The starting design is a 114-residue nanobody (VHH) that rests all three of its complementarity-determining regions (CDRs) on the helices and adjoining loops of a bacterial glutamyl-tRNA amidotransferase. All structures and outcomes described here are computed predictions, untested in the laboratory.

Target sequence: MLYESLKKDMLSARKNKESEKVVWFSSLIGELQRTGAKEFEDAQVITLIKKNIESLKENLKGGSGHEAIQREIEFLSAYLPQQMSEAELKAAVEALVAGGATQMKAVMMGLQSQYGGRYDGKVASGIVKEALSKLA

Starting nanobody: QVQLVESGGGLVQVGGSLRLSCVVSGSISNFPYMGWYRQAPGKRREMVADITLFGGTDYAGSVKGRFTISRDNAKKTSYLQMNNVKPEDTGVYYCRLSGYGDYWGQGTQVTVSS

Predicted structure:
Amino acid sequence: MLYESLKKDMLSARKNKESEKVVWFSSLIGELQRTGAKEFEDAQVITLIKKNIESLKENLKGGSGHEAIQREIEFLSAYLPQQMSEAELKAAVEALVAGGATQMKAVMMGLQSQYGGRYDGKVASGIVKEALSKLA
Amino acid sequence: QVQLVESGGGLVQVGGSLRLSCVVSGSISNFPYMGWYRQAPGKRREMVADITLFGGTDYAGSVKGRFTISRDNAKKTSYLQMNNVKPEDTGVYYCRLSGYGDYWGQGTQVTVSS
Repeated sequence: MLYESLKKDMLSARKNKESEKVVWFSSLIGELQRTGAKEFEDAQVITLIKKNIESLKENLKGGSGHEAIQREIEFLSAYLPQQMSEAELKAAVEALVAGGATQMKAVMMGLQSQYGGRYDGKVASGIVKEALSKLA
Repeated sequence: QVQLVESGGGLVQVGGSLRLSCVVSGSISNFPYMGWYRQAPGKRREMVADITLFGGTDYAGSVKGRFTISRDNAKKTSYLQMNNVKPEDTGVYYCRLSGYGDYWGQGTQVTVSS
């Protein structure tokens, strides 16, 4: 479904002569297709989009091309579910711990099950580590 | 938590018009795919129209030229404008969101009378 939406939006961008978007769509679709597969699960596409966003954010630290990089991040982010705030993520972690998840693996699995795709894994693991330290 | 509220269904005369709306609420932003499906009793649910994040559309052949799908990303709303309705358009209309899971509304009845 998501992969088909990307292809439809690329065709629309070509028709409307939106060259910057055509390049971004072509890059993303080409990266997916390198596996040789012709169909992709939504989770695979979301994972790739998040990796591309992470890479682009590292390029912002490089100090050049920021406007173009930010436009590409915004474009890719439009295909992601609404990201949880740090406060929302902390509340979700606390609810999982209160529900009996007392180990890192159990809490991270619960987050993935309920909120997969809506948080940064590095941020989440830090929050989980802090929450579990309070149980000792 | 994603919630879908469909509205605009009801009774409409053959040749008339009706506009369906589907409002998305909860912590989820804009979906890459928003669609409308319909089901008559005893039949399979069928796609009517869909729209992608940047405005790519597709229509079932039976509604092409009569129905128009649109979306308002600021309001997180999908619309189905139904013009020149026919008796075969009668059914329950469901909105669908996809791309980060798969979500369906509870449906709204459309009944086309002569």

Residues are numbered sequentially along each chain, without an antibody numbering scheme. In the binder's CDR2, Leu53 lies against target Ala78 and Tyr79, while Phe54 meets target Asp9, Phe75 and Tyr79. Binder Thr52 hydrogen-bonds to Asp9, and binder Asp50 and Asp58 form salt bridges with target Lys8. CDR1 places Pro32 and Tyr33 at the target's N-terminus, and CDR3 lays Tyr100 along target Tyr79, Leu80 and Pro81. Each round modifies the working design, the best found up to that point, and is compared with it.

## Round 1: N30H + P32G + G99K

N30H + P32G in CDR1, together with G99K in CDR3, gives a variant that is inferior by the score. Of the original residues, only Pro32 is firmly engaged, against target Leu2 and Tyr79. Asn30 has no lasting partner, and Gly99 only grazes target Leu2, Asp42 and Ile46. The variant cannot be placed reliably on the target. Losing the proline ring may cost both packing and loop rigidity, but the substitutions cannot be judged separately.

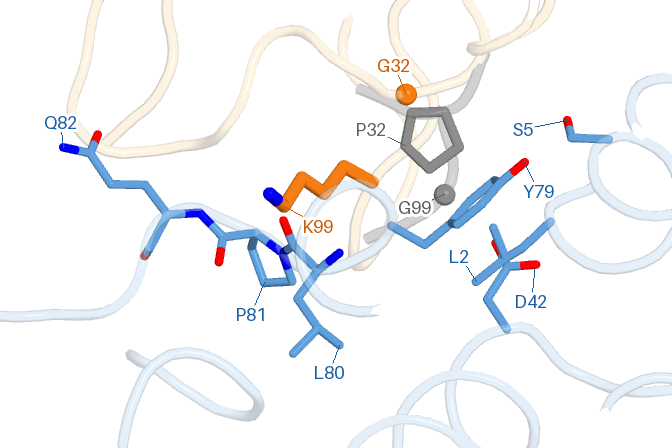
G99K and P32G are overlaid on the earlier pose near target Leu2, Asp42 and Tyr79, with old side chains gray, new ones orange and target residues blue. Throughout, dashed lines are the polar contacts of just the one model drawn; some don't hold up in repeat predictions, and the text doesn't count them.

## Round 2: L53R + D58A + R96S

With L53R + D58A + R96S, predicted binding is reduced. The substitutions put a charge where binder Leu53 meets target Ala78 and Tyr79, remove an acid paired with target Lys8, and shorten a CDR3 residue that only brushes target Met1. No dependable pose emerges, and either CDR2 change could plausibly be responsible.

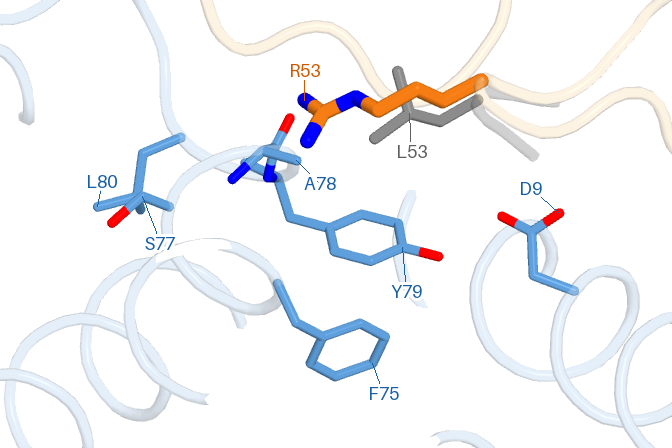
L53R is superimposed on the earlier pose beside target Phe75, Ala78 and Tyr79.

## Round 3: Y33F

Y33F in CDR1 causes the modelled interface to deteriorate. Binder Tyr33 rests against target Met1, and phenylalanine keeps the ring, yet the variant's placement becomes uncertain. The hydroxyl therefore seems to matter, although the starting contacts do not show why.

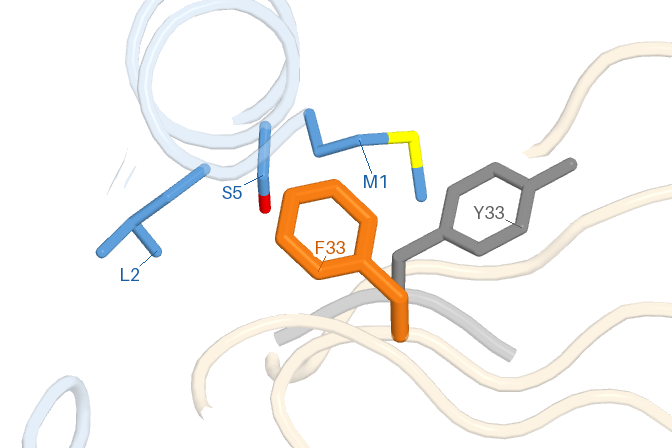
Y33F is shown with target Met1, Leu2 and Ser5.

## Round 4: F54R

The CDR2 substitution F54R reduces predicted binding. Binder Phe54 nestles against target Asp9, Phe75 and Tyr79, and its backbone hydrogen-bonds to Asp9. Arginine might in principle pair with that acid, but no convincing complex forms in the model. A flexible, charged chain probably suits the aromatic neighbours less well than a ring does.

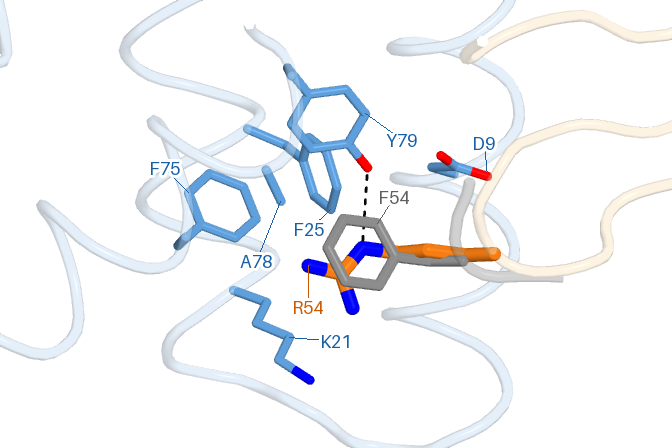
F54R appears among target Asp9, Lys21, Phe25, Phe75 and Tyr79.

## Round 5: F54I

F54I is inferior by the score. Isoleucine preserves the nonpolar character of the side chain facing target Phe75 and Tyr79, but the binding mode is no longer well defined. Hydrophobicity alone thus appears insufficient, perhaps because a short, branched chain lacks the reach and flat face of a ring.

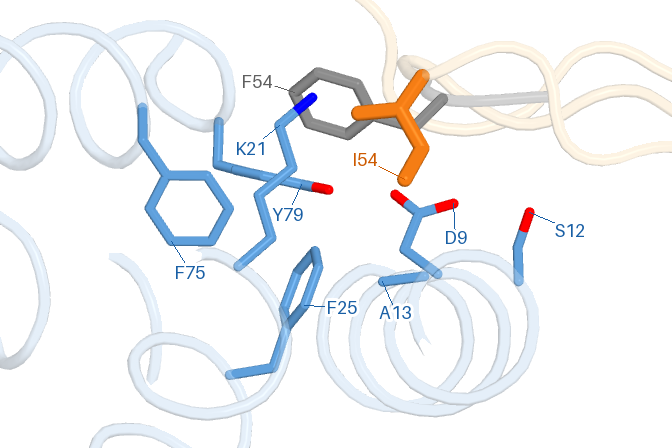
F54I is drawn with target Asp9, Phe25, Phe75 and Tyr79.

## Round 6: P32I + L53F + Y100L

Under P32I + L53F + Y100L, one substitution in each CDR, the modelled interface deteriorates. All three original residues touch target Tyr79. Binder Tyr100 also contacts target Ile46, Leu80 and Pro81, and hydrogen-bonds to the backbone of Tyr79 and Leu80, which a leucine side chain cannot do. The surface around Tyr79 may be reshaped too much, though without a trustworthy pose the cause stays open.

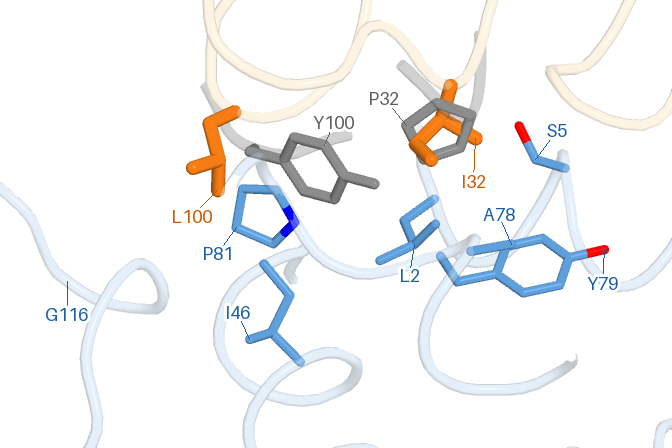
Y100L and P32I are shown near target Leu2, Ile46, Tyr79 and Pro81.

## Round 7: L53M

Predicted binding is reduced by L53M. The branched leucine that covers target Ala78 and Tyr79 gives way to a longer, unbranched chain, and the model no longer settles on a pose. Since both residues are nonpolar, this helical patch seems sensitive to shape or flexibility.

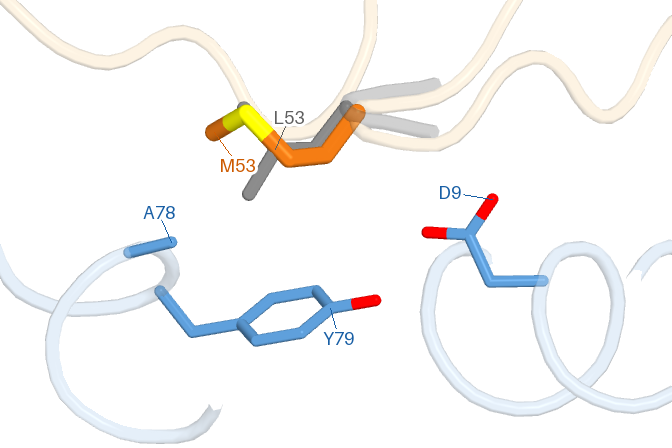
L53M is seen beside target Asp9, Ala78 and Tyr79.

## Round 8: P32R + L53S + Y100F

The combination P32R + L53S + Y100F is inferior by the score. Its contacts cannot be assigned with confidence, but each substitution has a possible cost. Arginine brings bulk and charge to the site facing target Leu2 and Tyr79, serine offers little nonpolar surface to target Ala78, and phenylalanine has no hydroxyl for the target backbone.

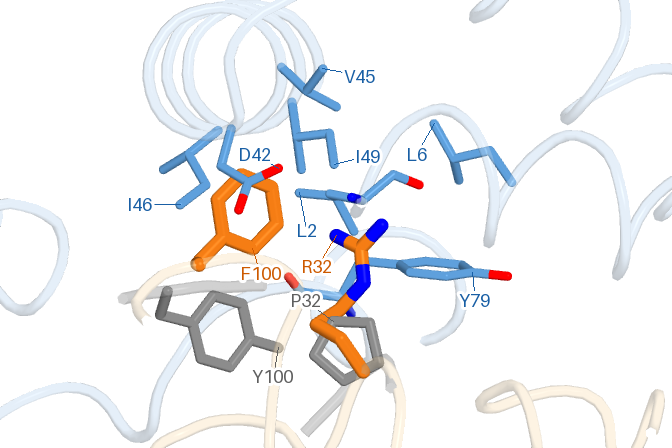
Y100F and P32R are laid onto the earlier pose, with target Leu2, Asp42, Ile46 and Tyr79.

## Round 9: G99H

When G99H is made in CDR3, the modelled interface deteriorates. Binder Gly99 makes only glancing contact with target Leu2, Asp42 and Ile46, and histidine leaves the complex unresolved. As with lysine in round 1, there may be too little room for a side chain, or the loop may need glycine's backbone freedom.

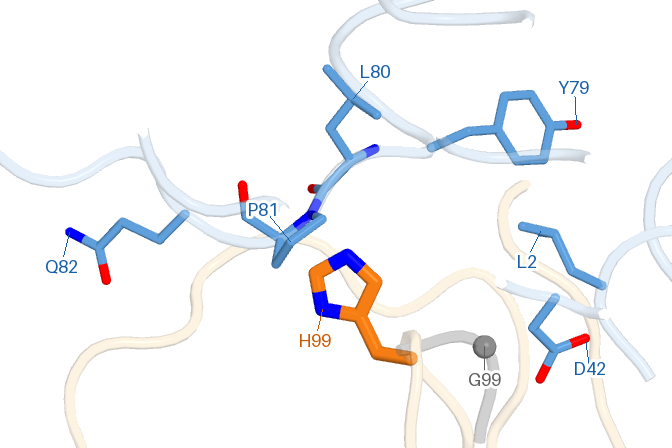
G99H is overlaid on the earlier pose near target Leu2, Asp42 and Tyr79.

## Round 10: S27P

S27P in CDR1 reduces predicted binding. Binder Ser27 hydrogen-bonds to target Arg118, whereas the proline variant has no reliable position on the target. Proline removes the hydroxyl and constrains the backbone, and either effect could explain the result.

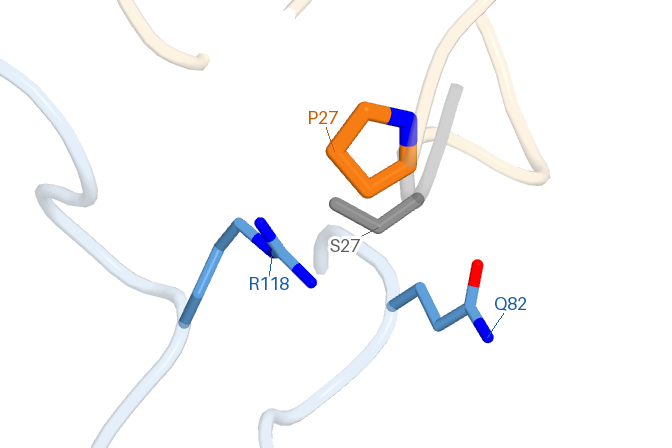
S27P is shown with target Gln82 and Arg118.

## Round 11: D50V + G56A + S98R

D50V + G56A + S98R is inferior by the score, so the starting sequence remains the working design. Valine cannot keep the salt bridge to target Lys8, alanine adds a methyl group where binder Gly56 skims target Asp9, and arginine replaces a small serine against target Met1. The resulting pose is uncertain, and no single substitution can be blamed.

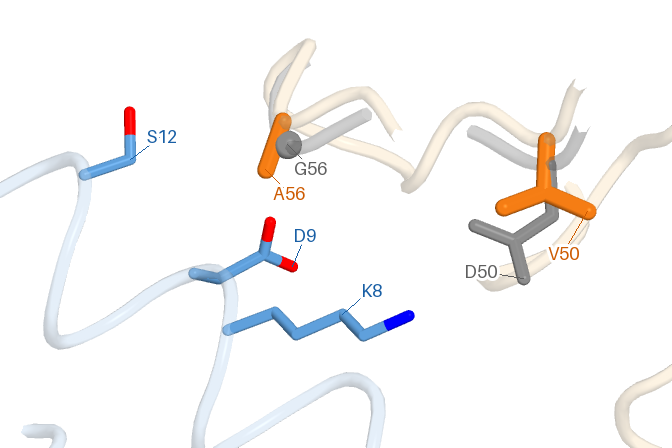
G56A and D50V appear alongside target Lys8, Asp9 and Ser12.

## Round 12: F54Y

With F54Y, predicted binding is greatly improved, and the variant becomes the working design. Binder Tyr54 retains the packing against target Asp9, Phe75 and Tyr79 and the backbone hydrogen bond to Asp9. It also reaches target Lys21 and hydrogen-bonds to the backbone of Phe75. Elsewhere, the backbone of binder Gly55 gains a hydrogen bond to Asp9, while binder Tyr100 loses contact with target Ile46.

The only chemical addition is a hydroxyl. Taken with the arginine and isoleucine variants, this suggests that the site favors an aromatic ring, and that a polar tip helps anchor that ring to the target's main chain.

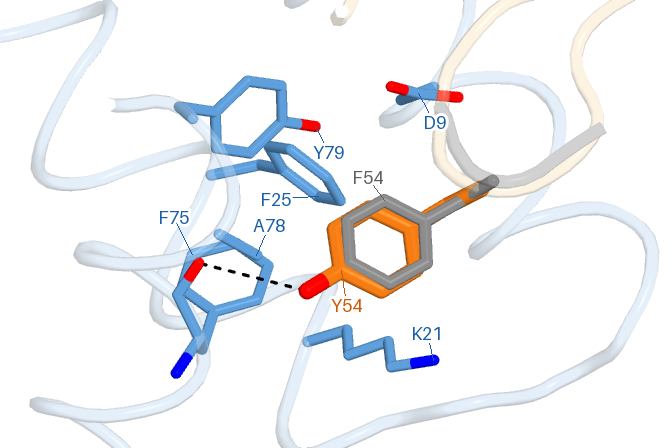
F54Y is shown among target Asp9, Lys21, Phe25, Phe75, Ala78 and Tyr79.

## Round 13: Y100D

Y100D in CDR3 is far inferior by the score and is discarded. In the working design, Tyr100 lies across target Tyr79, Leu80 and Pro81, but with aspartate no credible pose remains. A short, charged side chain probably cannot cover this largely nonpolar stretch and would be costly to shield from water. The earlier leucine and phenylalanine variants are consistent with a preference for tyrosine, although both carry other substitutions.

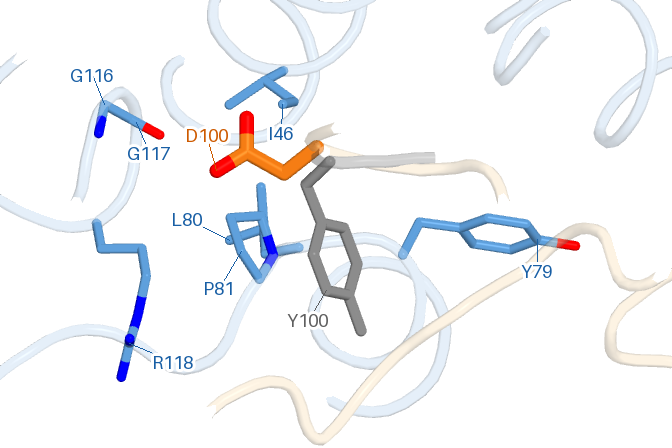
Y100D is drawn with target Ile46, Tyr79, Leu80 and Pro81.

## Round 14: I28S

The modelled interface improves with I28S, which joins F54Y in the working design. Binder Ile28 in CDR1 leans on target Gln82, whereas serine scarcely reaches it. The gains lie elsewhere: binder Tyr33 now contacts target Ser5, and the backbone of binder Gly55 hydrogen-bonds to target Ser12, although the salt bridge between binder Asp50 and target Lys8 is lost. The local contact does not explain the improvement, but a smaller residue may let the nanobody settle differently.

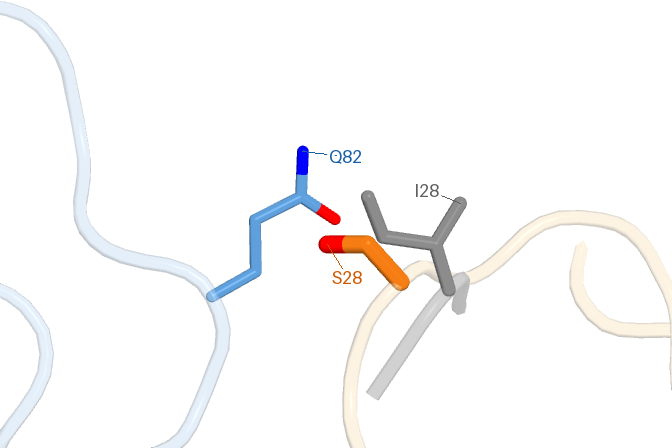
I28S is shown next to target Gln82.

## Round 15: S29N + L53I + S98R

S29N + L53I + S98R is superior by the score, and all three substitutions are kept. Binder Asn29, like the serine before it, touches target Pro81 and hydrogen-bonds to the backbone of Gln82. Binder Ile53 preserves the contacts with target Ala78 and Tyr79, and binder Arg98 lies against target Met1, which serine only brushes in the preceding design. Binder Asn30 gains a hydrogen bond to the backbone of target Ala78, and binder Tyr54 now meets that residue too, while binder Tyr100 stops packing against target Tyr79.

The benefit cannot be assigned to one substitution. S98R also occurs in the inferior variant of round 11, so arginine is shown only to be acceptable in this setting.

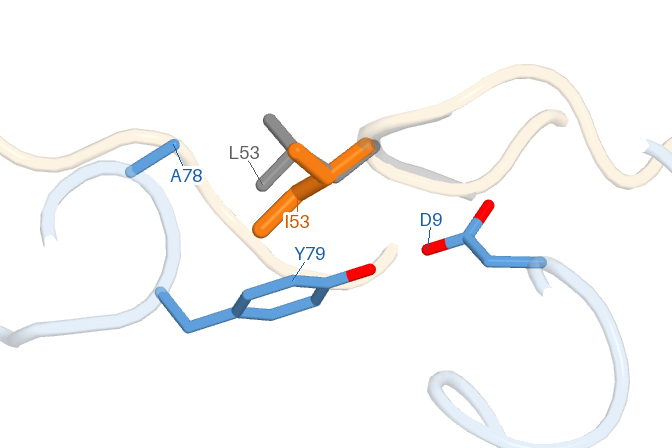
L53I appears beside target Asp9, Ala78 and Tyr79.

## The final design and the target's preferences

The best design carries I28S + S29N + L53I + F54Y + S98R. Its predicted binding is greatly improved over the start, and its interface is modelled with confidence.

Final nanobody: QVQLVESGGGLVQVGGSLRLSCVVSGSSNNFPYMGWYRQAPGKRREMVADITIYGGTDYAGSVKGRFTISRDNAKKTSYLQMNNVKPEDTGVYYCRLRGYGDYWGQGTQVTVSS

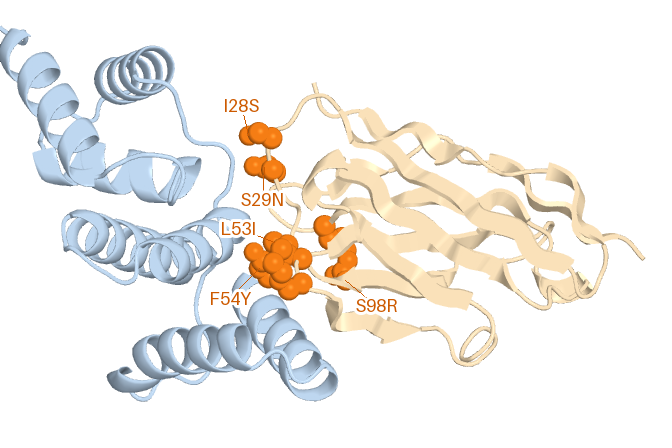
The whole final complex is shown with the target pale blue, the binder pale orange and the side chains that differ from the start as orange spheres.

The predictions favor an interface centred on the binder's CDR2. Position 54 does best with tyrosine, which lies among target Asp9, Lys21, Phe25, Phe75, Ala78 and Tyr79 and hydrogen-bonds to the Phe75 backbone. Position 53 suits a branched aliphatic residue, leucine or isoleucine, against target Ala78 and Tyr79. Around them, binder Thr52 and the backbones of Tyr54, Gly55 and Gly56 supply hydrogen bonds to target Asp9.

On the flanks, the models favor keeping binder Tyr100, which covers target Leu80 and Pro81 and bonds to the Tyr79 backbone. They also favor binder Pro32 against target Leu2, and binder Tyr33 against target Met1 and Ser5. In the final complex Tyr33 hydrogen-bonds to target Glu4, a possible role for its hydroxyl. Binder Asn29 and Asn30 add polar contacts with the target's main chain, position 28 does better with serine than isoleucine, and position 98 can accommodate arginine. Neither starting salt bridge to target Lys8 features in the final interface.

The predictions argue against removing the ring at binder position 54, placing an acid at 100, dropping the hydroxyl at 33, or introducing methionine at 53, proline at 27 or a bulky residue at 99. Overall, they favor tyrosines that both pack and hydrogen-bond, supported by compact nonpolar side chains and by glycines where the loops pass close to the target.